Scientist: The target is a head-tail adaptor protein: MRTGLLRDTIAIYRTEIIQDDFGGTTNHHRLLTTTRANVGYKTGAREVVCDELVYTYQVTFEVWQYVKIQEHTDYIMYKDKKYRVLSVIPVPAQQKKVIETELINE

The starting binder is a nanobody: QVQLVESGGGLVQPGGRLRLSCAASGFTFRLAFMQWYRQSPGTERELVAAINDYDNFKDYGDSVKGRFTISRDNAKTTVYLEMNSLKPEDTATYYCSAIYAMHEYWGRGTQVTVSS

Folding the sequences together gives this model.
């Protein structure tokens, strides 16, 4: 997979729990890496729940195989929007990973 | 403030060599994905070379593969492009690019001219 075929830019962050000097805890968001990606959109099913339209946006990111990402602690930032990692699917024959995500509204 | 400053361009004869440098500041260089692009008048920018943050992934445009080498020095916050066996077709403005924290930054470019 060549860099020239990846047209978008993403950043991968990790949430870490840090204890302060007083025994409390806080979430710390650490930039792990910035890389190129292909971005694909998948629209989820629309449902009406209590007279409200509810739907999910799922986004697929294709990245180089070397990109490290963990499903439980890591999220993707793309165009100032935050995406929760749903799955990481290695595709070794094509030297890539496919990361399935969903948009987080925060 | 992010800055990318290219240097090392110039006039060189076919078959010659040049080394371009890109000094970076204003961001955490070690975490950035670094690239070299080039552009001739009337054309779109094309990828020349790319290097990831760990210096364990490099990619090259087909027309420069085997002739150009990208490298980085994280202590000096500098990315390099070694250009060997230069051809007139390599004549272009060469741009340094950094991808950091979802954003892409560009230098002002340095001219490389390969003339017979």
């Amino acid at each position: 997979m060549r860099t020239g075929l990846l047209r978008d830019t993403i950043a991968i962050y990790r949430t870490e729990i840090i204890q302060d000097d007083f025994g409390g805890t806080t979430n710390h968001h650490r930039l792990l890496t910035t890389t190129r990606a292909n971005v694909g959109y998948k629209t989820g099913a629309r449902e009406v729940v209590c007279d409200e339209l509810v739907y999910t946006y799922q986004v697929t990111f294709e990245v180089w195989q070397y990109v490290k990402i963990q499903e439980h602690t890591d999220y993707i930032m793309y165009k100032d929007k935050k995406y929760r990692v749903l799955s990481v699917i290695p595709v070794p024959a094509q030297q890539k990973k496919v990361i399935e995500t969903e948009l987080i509204n925060e | 403030q992010v800055q990318l400053v290219e240097s090392g361009g110039g006039l060189v004869q076919p078959g010659g060599r040049l080394r371009l440098s890109c000094a970076a500041s204003g961001f955490t260089f070690r975490l950035a994905f670094m690239q070299w692009y080039r552009q001739s008048p009337g054309t779109e920018r094309e990828l020349v070379a790319a290097i990831n943050d760990y210096d364990n992934f490099k990619d090259y445009g087909d027309s420069v593969k085997g002739r150009f080498t990208i490298s980085r020095d994280n202590a000096k916050t500098t990315v390099y492009l070694e250009m060997n066996s230069l051809k007139p077709e390599d004549t272009a403005t060469y741009y340094c690019s950094a991808i950091y924290a979802m954003h892409e930054y560009w230098g002002r470019g340095t001219q490389v001219t390969v003339s017979s």

How does it sit?

Colleague: Every structure and binding outcome here is computed, not measured. Numbering runs sequentially along each chain, without an antibody scheme.

The binder's Q35, Y37 and E104 make polar contacts with target R36, while its F33 and I99 pack against that arginine. CDR2 lies against target T3, W64 and Y66, and CDR3 reaches target T9, L31 and M77.

Scientist: How's binding affected by D53N, F57K and E104D?

Colleague: Negatively, by prediction. D53 hydrogen-bonds to target T33, F57 rests on target W64 and Y66, and E104 forms a salt bridge with target R36. The candidate has no reliable placement, so none of the three can be singled out.

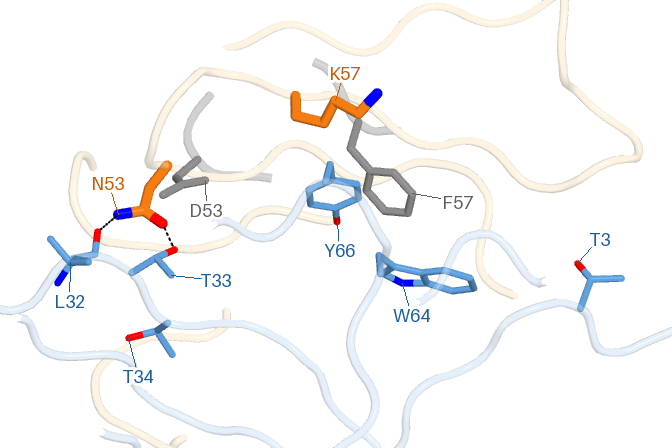
D53N and F57K near target T33, W64 and Y66, with old side chains gray, new ones orange and target residues blue. Throughout, dashed lines are the polar contacts of just the one model drawn; only those that persist from model to model count as bonds in the text.

Scientist: Rate D59I, I99R and E104G as positive, negative or null for affinity.

Colleague: Negative, the prediction says, with no dependable pose. The edits remove D59's hydrogen-bonding group beside target T3 and the acid paired with target R36. They also put a positive charge near that arginine, which may repel it.

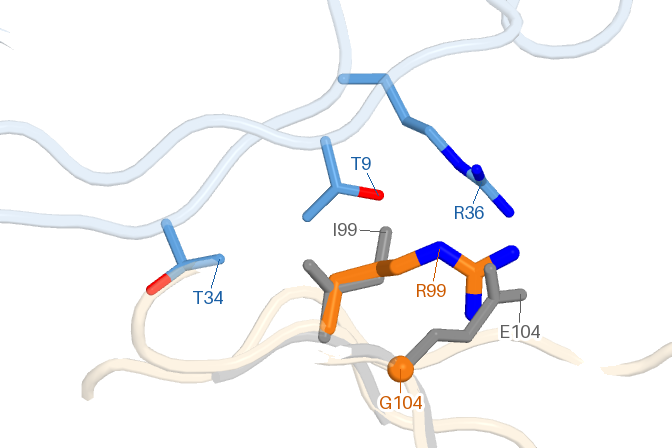
I99R and E104G laid onto the earlier pose, near target T9, T34 and R36.

Scientist: Tell me whether the L31N, I99L, M102K candidate gains or loses affinity.

Colleague: It loses predicted affinity. Binder L31 touches target L31, I99 meets target T9, T34 and R36, and M102 lies against target M77, Y78 and D80. The new contacts are uncertain, but making two hydrophobic side chains polar plausibly costs packing.

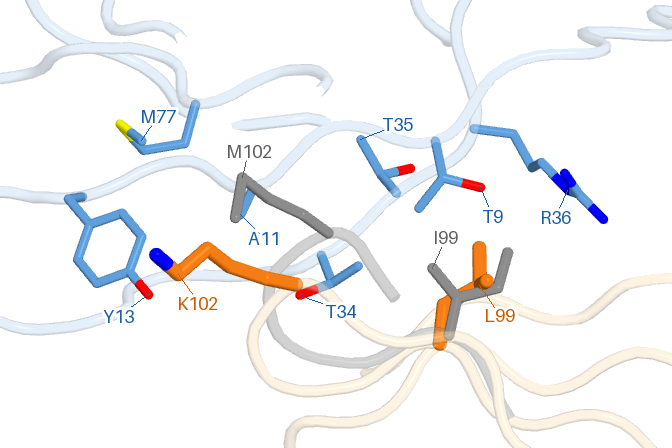
M102K and I99L near target T9, R36 and M77.

Scientist: Do K58T and I99A leave affinity intact?

Colleague: No, predicted affinity actually increases, making this the best design so far. Position 58 has no steady contact either way. A99 keeps target T9 but releases T34 and R36. Binder L31 gains a backbone hydrogen bond with target T34, and E104 bonds to target T9, while Q35 loses its bond to target R36, and F33 and A50 leave target T3. The smaller alanine may let the binder settle differently, though it isn't tested alone.

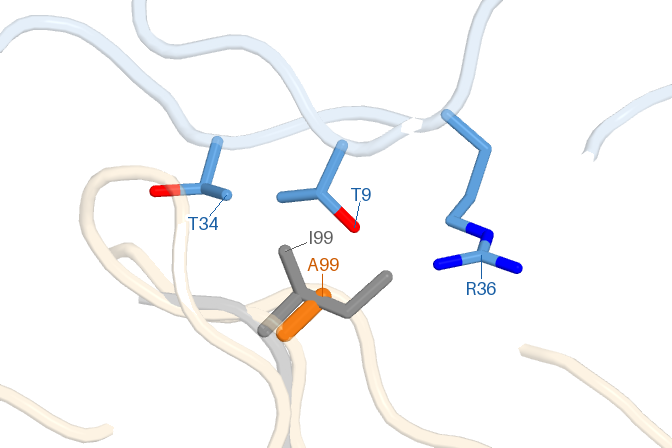
I99A beside target T9, T34 and R36.

Scientist: Building on that, how's binding affected by N52E and D59A?

Colleague: Very negatively, as modelled. N52 packs against target Y66, while D59 now lacks a stable partner. No trustworthy pose emerges, and those contacts don't explain so large a drop.

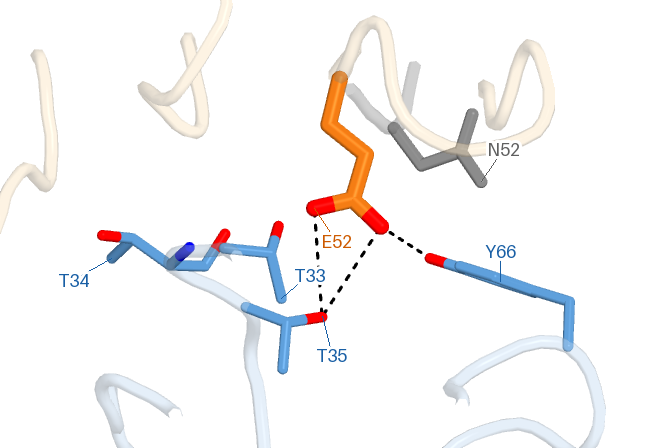
N52E near target T33, T35 and Y66.

Scientist: How would you rate N56L with H103N: positive, negative or null?

Colleague: Strongly negative, by prediction. N56 has no lasting contact and H103 only grazes target T9, so it is unclear why this candidate cannot be placed reliably.

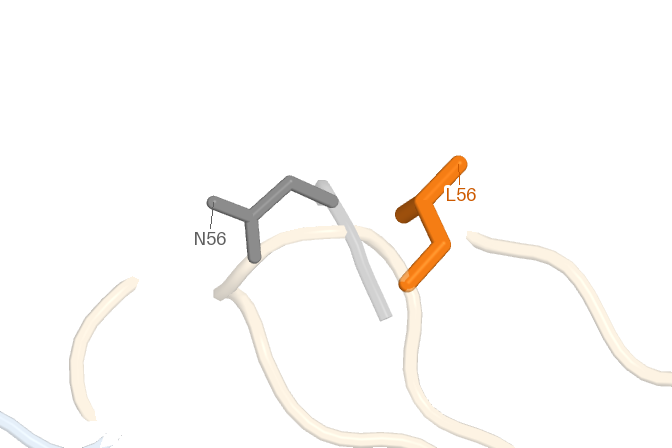
N56L, with no target residue close enough to draw.

Scientist: Does the A99N, Y100Q candidate gain or lose affinity?

Colleague: It is predicted to lose a great deal, and its position is uncertain. A99 sits against target T9 and Y100 against target L31. Asparagine may crowd the first spot, and glutamine offers the leucine no ring to lean on.

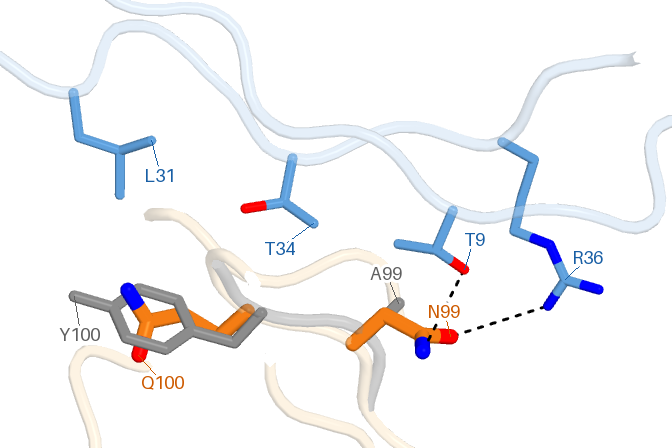
A99N and Y100Q near target T9 and L31.

Scientist: Is affinity intact after N52E, F57G and D59A?

Colleague: No, computed affinity drops sharply. N52 touches target Y66, and F57 covers target W64 and Y66. Glycine removes that ring, but without a credible new pose, the cause stays open.

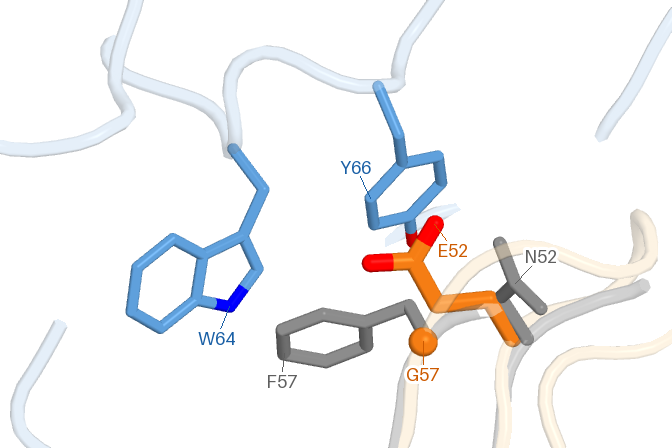
N52E and F57G laid onto the earlier pose, beside target W64 and Y66.

Scientist: How do L31V and Y100K affect binding?

Colleague: Very negatively, in the prediction. Both original residues pack against target L31, and binder L31 also bonds to the backbone of target T34. The new arrangement is unresolved, but a shorter valine and a charged lysine probably cover that leucine poorly.

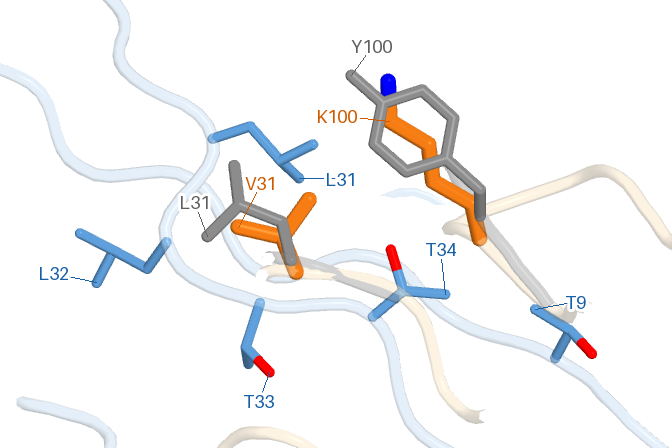
L31V and Y100K laid onto the earlier pose, near target L31 and T34.

Scientist: Rate D55G, N56L and E104D for affinity.

Colleague: Positive, as predicted, and all three carry forward. Positions 55 and 56 make no steady contact before or after. D104, though shorter, keeps the hydrogen bond to target T9 and the salt bridge with target R36. The contacts leave the gain unexplained.

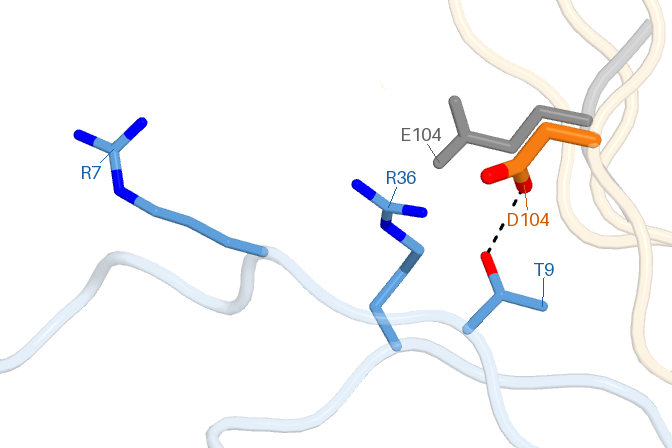
E104D near target R7, T9 and R36.

Scientist: Tell me whether F33E, Q35E and A99Q bring a gain or a loss.

Colleague: A large predicted loss, with no convincing pose. F33 lies against target T35 and R36, Q35 brushes that arginine, and A99 meets target T9. Acids might seem to suit an arginine, but losing the ring or enlarging position 99 could outweigh any attraction.

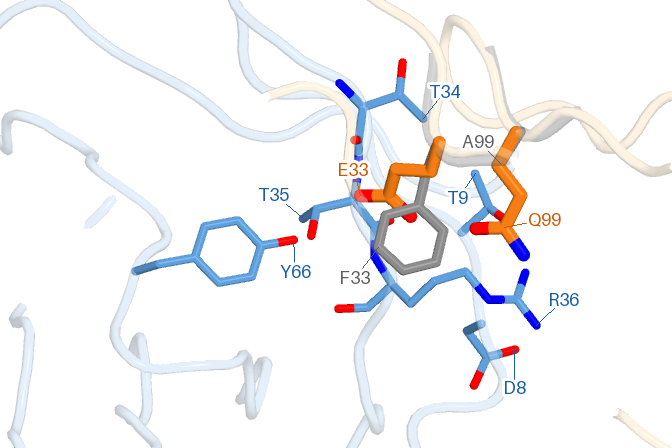
F33E and A99Q laid onto the earlier pose, near target T9, T35 and R36.

Scientist: Do D59A and H103N leave affinity intact?

Colleague: Yes, predicted affinity is about the same, and the best design so far stands. Position 59 gives up a faint touch on target W64, and 103 leaves target D80 while still skimming T9. Such marginal contacts seem to contribute little here.

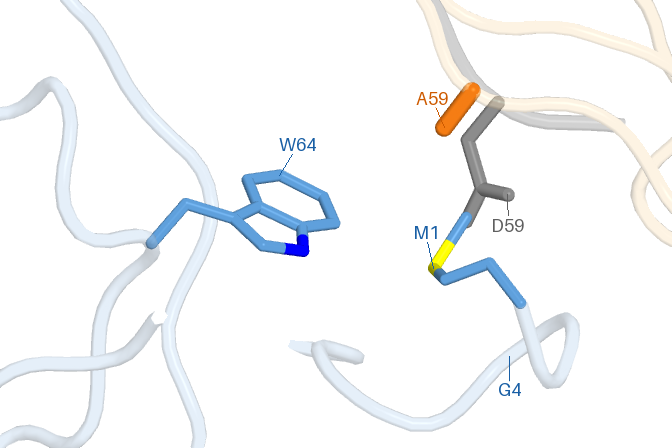
D59A near target M1 and W64.

Scientist: How's binding affected by N52E with M102I?

Colleague: Very negatively, as computed. Yet E52 still packs against target Y66, and I102 keeps target M77 and D80. The contacts don't account for the fall.

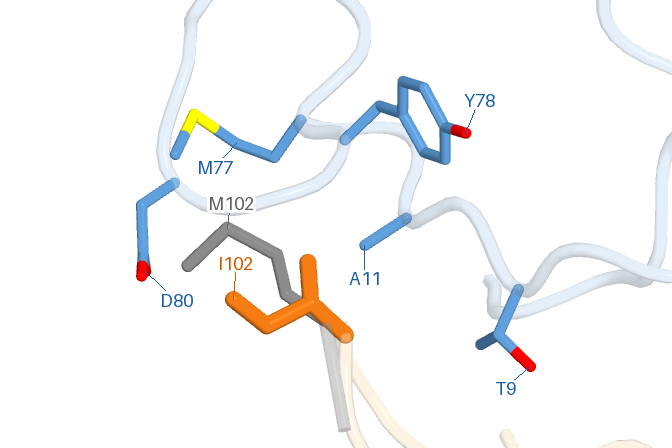
M102I near target M77, Y78 and D80.

Scientist: Positive, negative or null for Y54G, D59A and M102I?

Colleague: Positive for predicted affinity, so this becomes the best design so far. Position 54 has no steady contact in either form, A59 drops the light touch on target W64, and I102 adds target K79 to M77 and D80. That packing may help, as might a more flexible CDR2, but their effects can't be separated.

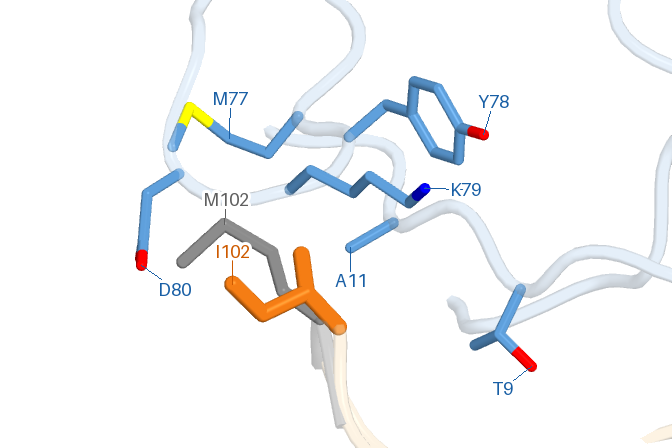
M102I near target M77, K79 and D80.

Scientist: Does the N52E, H103N candidate gain or lose?

Colleague: It loses affinity in the prediction. Position 52 moves from target Y66 to W64, which A59 also reaches, and 103 still grazes target T9. I102 loses target K79, but none of these shifts clearly explains the decline.

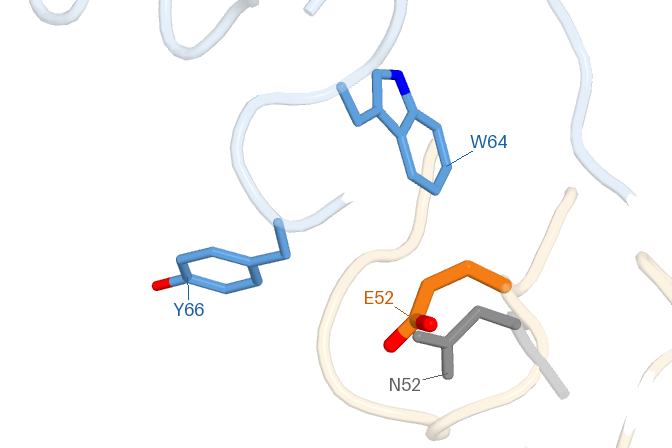
N52E beside target W64 and Y66.

Scientist: Do N52E and F57G leave affinity where it is?

Colleague: No, modelled affinity rises, and both are kept. E52 again trades target Y66 for W64, while G57 only skims those rings and target M1. T58 now forms a backbone hydrogen bond with target M1, A59 packs against it, and F33 gains target L6, although I102 loses target K79. Removing the bulky ring may let CDR2 approach the target's N-terminus. The same residues at 52, 57 and 59 fare much worse in an earlier candidate, so the benefit apparently depends on edits adopted since.

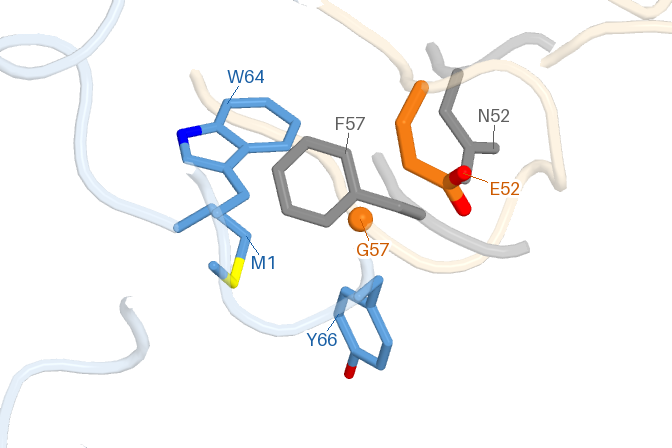
F57G and N52E near target M1, W64 and Y66.

Scientist: How's binding affected by F33T, Y100F and D104E?

Colleague: Very negatively, by prediction, with no settled pose. F33 spans target L6, T35, R36 and W64, which threonine is unlikely to manage. The other edits are milder: F100 retains the ring that meets target L31, and E104 restores an acid that pairs with target R36 in earlier designs. F33T is the likeliest cause, though it isn't isolated.

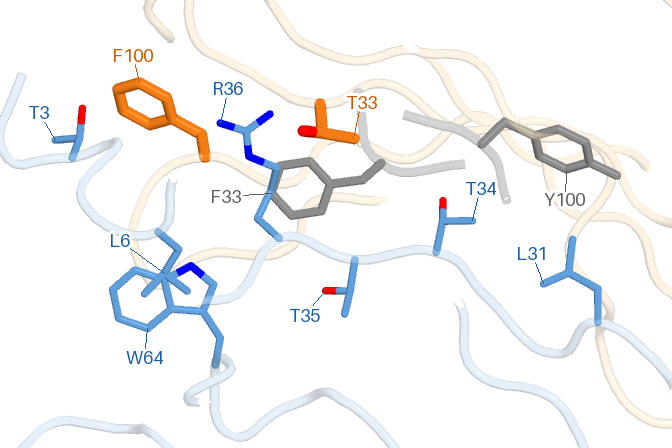
F33T and Y100F near target L6, L31, R36 and W64.

Scientist: Which design is best overall?

Colleague: The one carrying N52E, Y54G, D55G, N56L, F57G, K58T, D59A, I99A, M102I and E104D. Its interface is confidently modelled, and it is predicted to bind far better than the start.

Its sequence is: QVQLVESGGGLVQPGGRLRLSCAASGFTFRLAFMQWYRQSPGTERELVAAIEDGGLGTAYGDSVKGRFTISRDNAKTTVYLEMNSLKPEDTATYYCSAAYAIHDYWGRGTQVTVSS

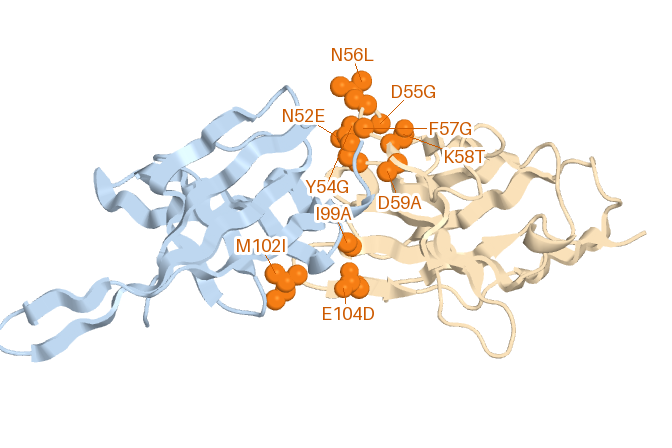
The final complex, with the target pale blue, the binder pale orange and side chains that differ from the start as orange spheres.

Scientist: What does this target want from a binder?

Colleague: The predictions favor an aromatic ring at binder position 33 against target L6, T35, R36 and W64, with binder L31 and Y100 covering target L31. In CDR3 they favor a small residue at 99 beside target T9, a hydrophobic one at 102 against target M77, and an acid at 104 for target T9 and R36. Binder D53 hydrogen-bonds to target T33, and the backbones of binder 31 and 101 bond to target T34.

In CDR2, E52 with G57 accompanies contact between binder 58 and 59 and target M1, but is favored only alongside the other adopted edits. Because every candidate combines edits, these preferences are inferences. They argue against removing the ring at 33, enlarging 99, discarding the acid at 104, or putting strongly polar side chains at 31, 100 or 102.